# Designing a nanobody against a Moorella S4 domain protein

The target, an S4 domain protein from Moorella: MPHPAGKDQYRTGKQPARCLKGLIMPSKNVPITTPSIRLDQFLKWAGIAATGGQAKAMIAGGLVRVNGQTEKRRSHPIGPGDEVEVKGDSYKLTAAPVD

The starting nanobody, numbered sequentially along the chain: QVQLVESGGGSVQAGGSLRLSCAASGNIDYINRLGWFRQAPGKEREGVAALFRLSGNAYYADSVKGRFTVSLDNAKNTVYLQMNSLKPEDTALYYCAARRFGLDGDPFSFDGFAYWGQGTQVTVSA

Predicted complex (target, then binder):
Amino acid sequence: MPHPAGKDQYRTGKQPARCLKGLIMPSKNVPITTPSIRLDQFLKWAGIAATGGQAKAMIAGGLVRVNGQTEKRRSHPIGPGDEVEVKGDSYKLTAAPVD
Amino acid sequence: QVQLVESGGGSVQAGGSLRLSCAASGNIDYINRLGWFRQAPGKEREGVAALFRLSGNAYYADSVKGRFTVSLDNAKNTVYLQMNSLKPEDTALYYCAARRFGLDGDPFSFDGFAYWGQGTQVTVSA
Repeated sequence: MPHPAGKDQYRTGKQPARCLKGLIMPSKNVPITTPSIRLDQFLKWAGIAATGGQAKAMIAGGLVRVNGQTEKRRSHPIGPGDEVEVKGDSYKLTAAPVD
Repeated sequence: QVQLVESGGGSVQAGGSLRLSCAASGNIDYINRLGWFRQAPGKEREGVAALFRLSGNAYYADSVKGRFTVSLDNAKNTVYLQMNSLKPEDTALYYCAARRFGLDGDPFSFDGFAYWGQGTQVTVSA
């Protein structure tokens, strides 16, 4: 029956699609109201850092990845469509609708 | 248009515990910060605890660190304040407050909170 397959025989290393659907890294949507935002400003905007100094320290310490790459420049611009990873959480920037 | 309704206040002896609740309703899509403030008689309103909805990060006034815990139930849009080891100086009217996304990183910037509940009284007797 279907359950006896146990997925064991599937160990062909074919788990490529599992990485992409957010099954591994669920993202939290963060609306921003500008076309771009500095990485340090984003950490404050999303409430990941309380102060600019905290944001600076996290970024300089290599705790922040942007689109899969560690980013150490606090002024690095990001915008809708970009993804930020910090402390095991993933944040997807989105464009906020205008009220 | 966001509505906040507090509950769970009451009277307790020093050393006791209370848990406050704040149910949020309305257009909360752009609310990223929920906070608890308190005002004792004759004193200015002060920040107690704040929670950022997306990150889950919580911040506390020095006077309550280690005794109070703020948390969020996203399914119910309800923020809680667990208050342990209560002291008479914790006696106050406690307010839930909410704030939209913004670049002001101070968790307790009172002027940035646009939505407020009506408050729930906490009284701690010696």

All structures, and all verdicts on whether binding rose, fell or held steady, came from computation rather than measurement.

## 1. F52L+P107I

F52L+P107I was predicted to weaken binding relative to the starting nanobody. The binder's Phe52, in CDR2, had rested on target Gly47, while Pro107, in CDR3, had made no lasting contact. Glycine leaves its backbone exposed, which may suit a flat ring, but the variant could not be placed reliably and neither substitution could be singled out.

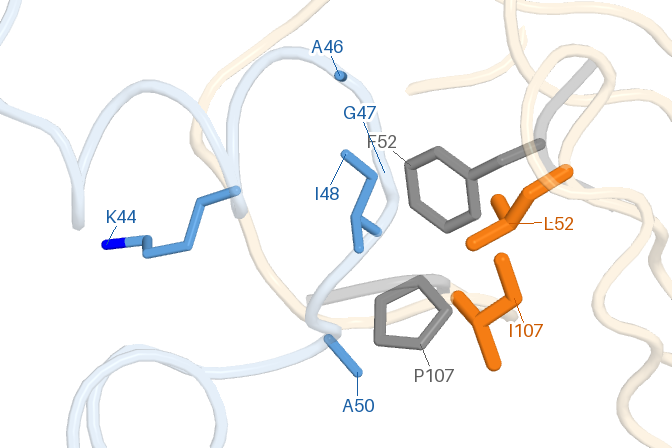
F52L+P107I near target Lys44, Gly47 and Ala50, with old side chains gray, new ones orange and target residues blue. Only one of the repeated predictions is pictured each time, with dashes for its possible hydrogen bonds; the text goes by what most predictions agree on, which may be fewer bonds.

## 2. F101W+G105Y

F101W+G105Y was also predicted to weaken binding. In CDR3, Phe101 had lain against target Pro31 and Trp45, and Gly105 had only grazed target Ala50. Both substitutions added bulk, so crowding was possible, though there was no dependable model to show it.

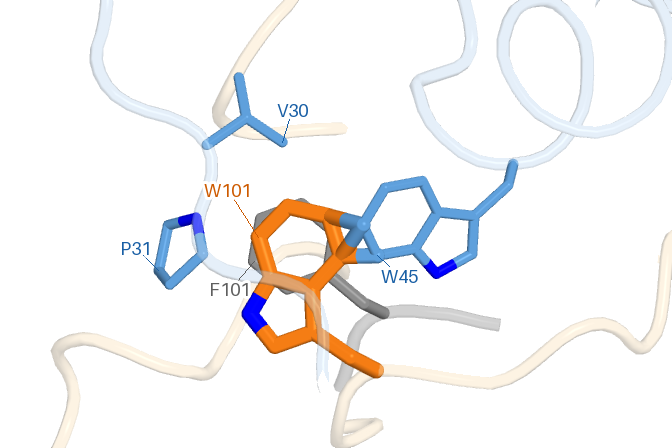
F101W beside target Val30, Pro31 and Trp45.

## 3. F101N

On its own, F101N was predicted to weaken binding. Its binding mode was uncertain, but a small polar amide probably could not replace a phenyl ring against the nonpolar faces of target Pro31 and Trp45.

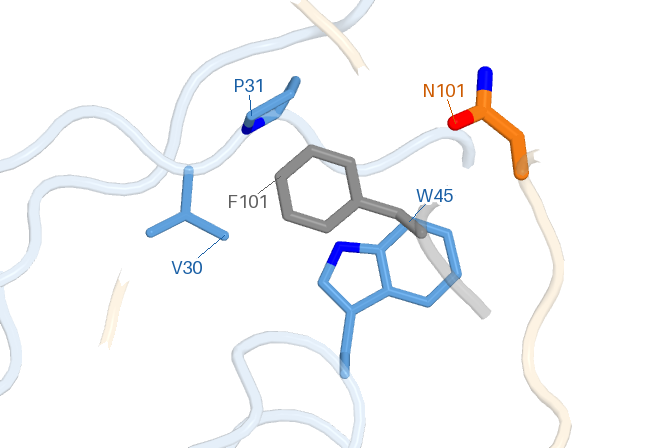
F101N, overlaid on the earlier design's pose, with target Val30, Pro31 and Trp45.

## 4. Y30A+S55D

With Y30A+S55D, binding was again predicted to weaken. Tyr30, in CDR1, had covered target Pro31 and Pro97, and Ser55, in CDR2, had hydrogen-bonded to the target's Gly47 backbone and touched Ile48. Alanine offers little packing surface, and aspartate cannot donate a hydrogen bond to a carbonyl. Either might have mattered, but no clear pose emerged.

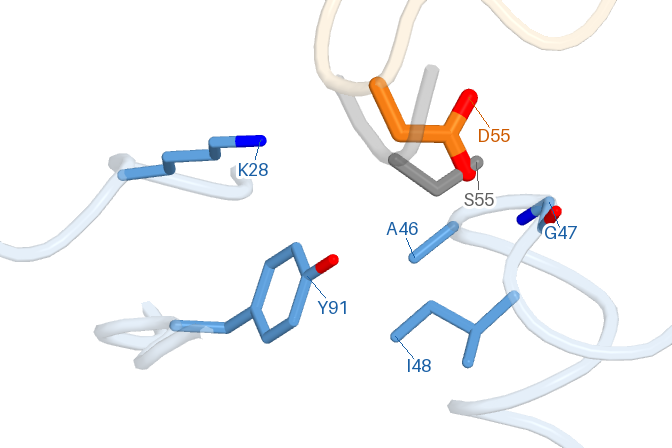
S55D near target Ala46, Gly47 and Ile48.

## 5. S55H+F101Y

S55H+F101Y was predicted to strengthen binding and became the working design. His55 hydrogen-bonded to the target backbone at Ala46 as well as Gly47, while Tyr101 kept the contacts with target Pro31 and Trp45 and added Val30.

Nearby, the binder's Leu54 traded its backbone hydrogen bond to target Lys28 for packing against Lys28, Ala46 and Tyr91. The binder's Asn32 and Asn57 lost their bonds to the target backbone at Trp45 and Gly47, respectively. Broader packing may have outweighed these losses, though neither substitution could be credited alone.

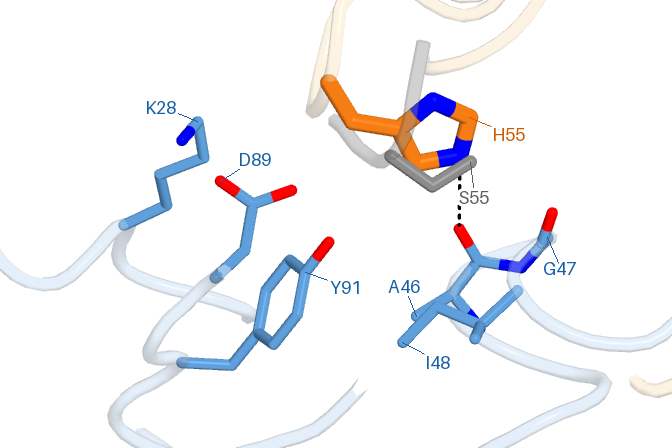
S55H among target Lys28, Ala46, Gly47 and Tyr91.

## 6. F52W+G105H

Against the new working design, F52W+G105H was predicted to weaken binding. Trp52 spread beyond target Gly47 onto Trp45 and Ala46. Gly105 had brushed target Lys44, Ala49 and Ala50, whereas His105 brushed only Lys44. The nanobody also shifted, suggesting that the added bulk disturbed the overall fit.

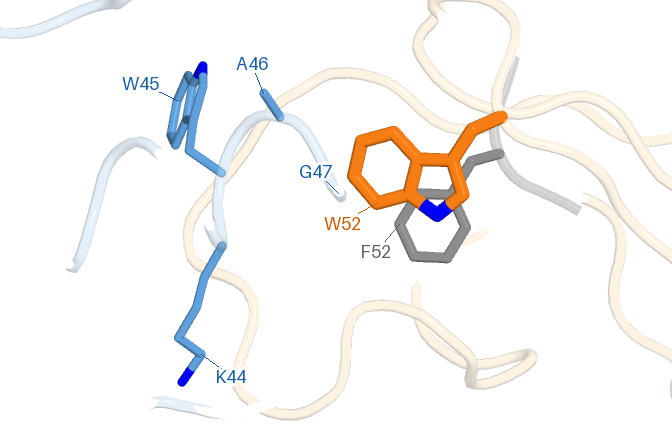
F52W beside target Trp45, Ala46 and Gly47.

## 7. P107Q

P107Q was predicted to strengthen binding greatly, and was carried forward. Pro107 had scarcely reached target Ala50. Gln107 packed against target Lys44 and Ala50 and formed a backbone-to-backbone hydrogen bond with Ala50. The backbones of the binder's Leu103 and Gly105 also gained hydrogen bonds to target Lys44, and Leu103 now packed against it.

Proline lacks a backbone NH and restricts the chain, so replacing it plausibly let CDR3 settle onto the target. Glutamine itself may also have mattered, since isoleucine here had brought no gain when paired with F52L.

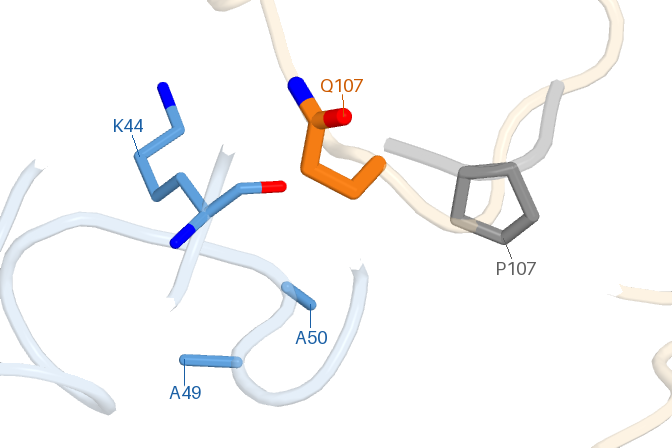
P107Q with target Lys44, Ala49 and Ala50.

## 8. F52I+Y101M

F52I+Y101M was predicted to weaken binding sharply. It removed the ring over target Gly47 and the ring against target Val30, Pro31 and Trp45. No trustworthy pose was found, but the result hinted that hydrophobicity alone was insufficient at one or both positions.

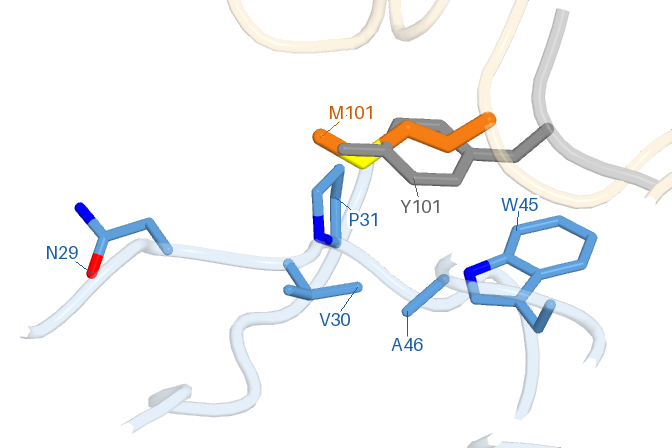
Y101M near target Val30, Pro31 and Trp45.

## 9. L103F+Q107S

Binding was predicted to weaken greatly with L103F+Q107S. Leu103 had fitted against Gln41, Lys44 and Trp45 on a target helix, and Gln107 had bridged target Lys44 and Ala50. A bulkier residue at 103 or a shorter one at 107 could have upset that arrangement, though the new geometry remained unresolved.

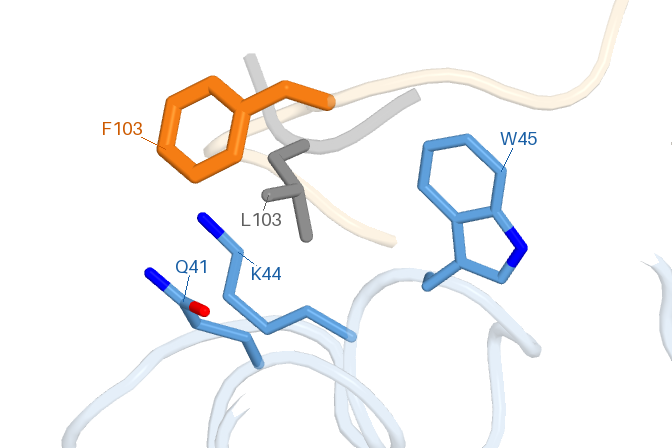
L103F, superimposed on the earlier design's pose, with target Gln41, Lys44 and Trp45.

## 10. D29V+Y30M

D29V+Y30M, both in CDR1, was predicted to strengthen binding and joined the working design. Asp29 had only skimmed target Pro31 and Pro97, whereas Val29 packed against Pro97. Tyr30 had by then been touching target Pro31, Thr33, Ala96 and Pro97 and hydrogen-bonding to the Ile32 backbone. Met30 kept only Pro31 and Ala96 but reached Trp45.

This largely nonpolar patch may have preferred valine to a carboxylate, flexible methionine to a rigid ring, or both.

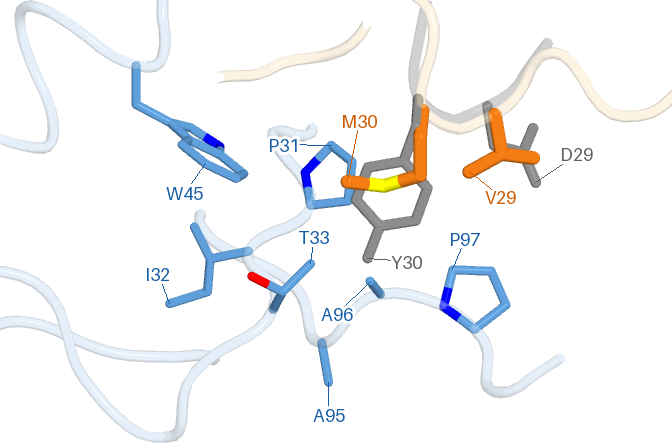
D29V+Y30M with target Pro31, Trp45, Ala96 and Pro97.

## 11. L103F+F108E

L103F+F108E was predicted to weaken binding markedly. Phe103 kept its backbone bond to target Lys44 and its packing on Gln41 and Trp45, but exchanged packing on Lys44 for Ile37. Phe108, in CDR3, had covered target Ala50, while Glu108 found no stable partner.

The nanobody moved and made some new contacts, but Phe52 left target Gly47 and His55 lost its bond to target Ala46. Bulk at 103, charge at 108 or both may have displaced it.

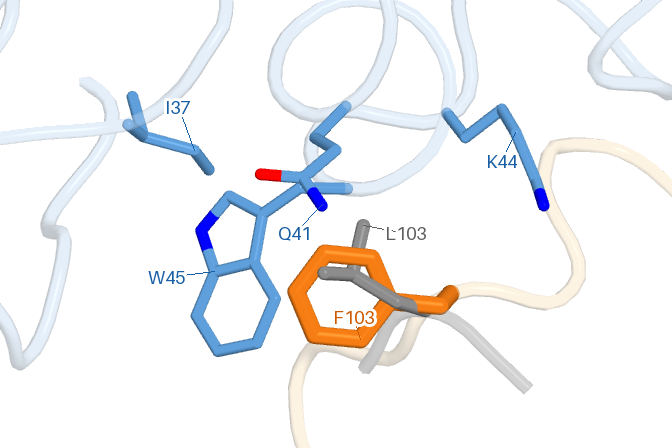
L103F beside target Ile37, Gln41, Lys44 and Trp45.

## 12. Y101Q+F108Y

For Y101Q+F108Y, binding was predicted to weaken greatly. Gln101 touched target Trp45 but gave up Val30 and Pro31. Tyr108 stayed on target Ala50 and added packing and a hydrogen bond to the Gly47 backbone. Given the earlier F101N result, losing the ring at 101 seemed the likelier cause, although it was not isolated here.

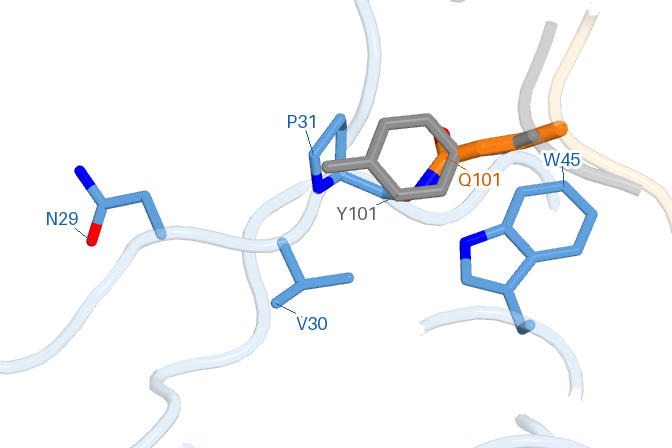
Y101Q near target Val30, Pro31 and Trp45.

## 13. F52T+L54N

F52T+L54N was predicted to weaken binding substantially. Thr52 lost the hold on target Gly47. Leu54 had nestled among target Lys28, Val30, Ala46 and Tyr91, whereas Asn54 merely grazed the strand from Lys28 to Val30. Met30 also lost target Ala96, and Gly105 its bond to target Lys44. These polar side chains probably supplied too little nonpolar surface to seat CDR2.

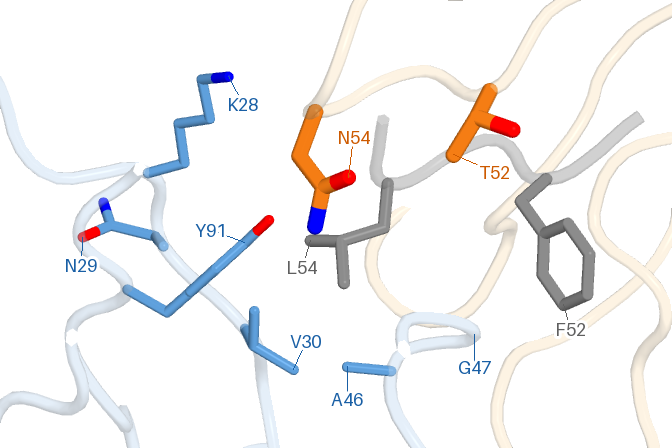
F52T+L54N with target Lys28, Val30, Ala46, Gly47 and Tyr91.

## 14. F52A+G102L

F52A+G102L, too, was predicted to weaken binding greatly. Alanine removed the ring over target Gly47, and leucine added a side chain in CDR3 where Gly102 had lightly touched target Lys44 and Trp45. A gap or a clash was conceivable, but the model was too uncertain to tell.

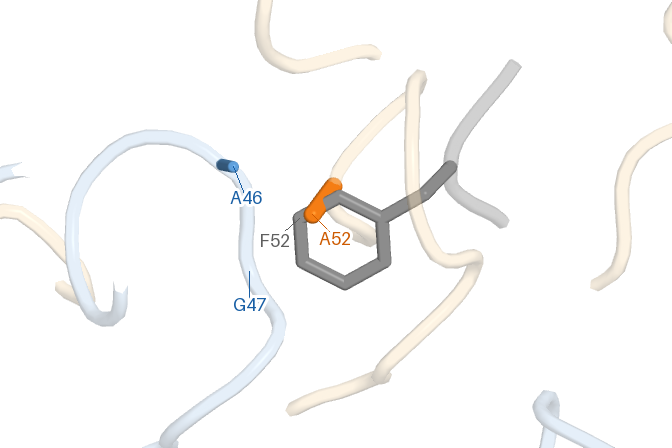
F52A beside target Ala46 and Gly47.

## 15. L54V+G105H

L54V+G105H was predicted to leave binding about the same, so the working design stood. Val54 kept target Lys28 and Tyr91 but lost Val30 and Ala46. His105 lacked Gly105's backbone bond to target Lys44 and only brushed Lys44, Ala50 and Thr51.

Elsewhere, His55 gained packing on target Gly47 and Tyr91, Met30 lost target Trp45, and the backbone bond to target Lys44 passed from Leu103 to Asp104. Gains and losses apparently balanced.

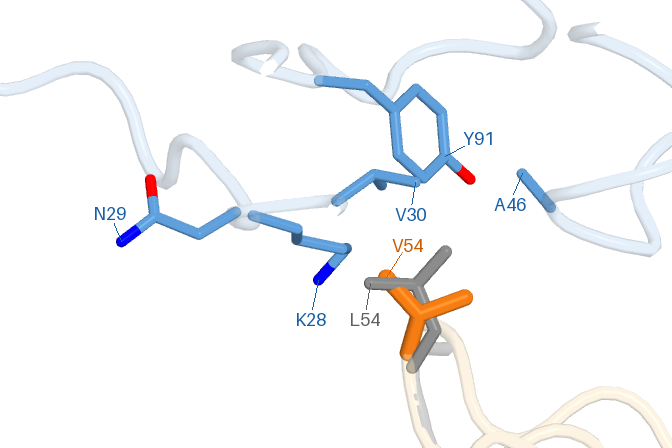
L54V among target Lys28, Val30, Ala46 and Tyr91.

## 16. H55I+Y101F

H55I+Y101F was predicted to weaken binding considerably. Ile55 packed against target Ala46, Gly47 and Tyr91 and bonded through its backbone to target Lys28, but it lacked histidine's hydrogen bonds to Ala46 and Gly47. Phe101 retained only target Trp45. Leu54 also lost target Ala46 and Tyr91, and Met30 lost target Ala96. Either missing polar group, the imidazole or the hydroxyl, may have helped align the loops.

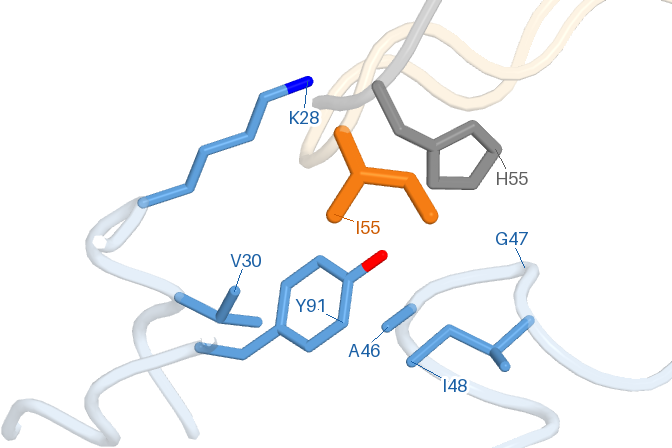
H55I near target Lys28, Ala46, Gly47 and Tyr91.

## What this target wants from a binder

The best design was design 10, carrying D29V+Y30M+S55H+F101Y+P107Q. Its interface was modelled with confidence, and it was predicted to bind far more strongly than the starting nanobody.

Its sequence: QVQLVESGGGSVQAGGSLRLSCAASGNIVMINRLGWFRQAPGKEREGVAALFRLHGNAYYADSVKGRFTVSLDNAKNTVYLQMNSLKPEDTALYYCAARRYGLDGDQFSFDGFAYWGQGTQVTVSA

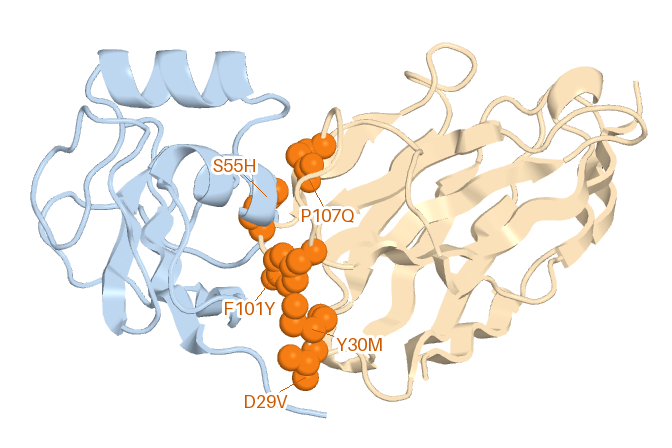
The whole final complex, with the target pale blue, the binder pale orange and side chains that differ from the start as orange spheres.

In CDR3, the predictions favored glutamine over proline at 107, against target Lys44 and Ala50, and an aromatic ring at 101, with tyrosine covering target Val30, Pro31 and Trp45. These preferences had support from single substitutions; the rest were less certain because they came from pairs. Leu103 suited the target helix, and Phe108 covered target Ala50.

In CDR2, the predictions favored phenylalanine at 52 over target Gly47, an aliphatic residue at 54 against target Lys28 and Tyr91, and histidine at 55 to hydrogen-bond with the target backbone at Ala46 and Gly47. In CDR1, they favored nonpolar Val29 and Met30 against the target's Pro31, Trp45, Ala96 and Pro97.

The predictions argued against a polar amide at 101 and, more tentatively, against replacing Phe52, making 54 polar, enlarging Gly102 or Leu103, or placing a negative charge at 55 or 108.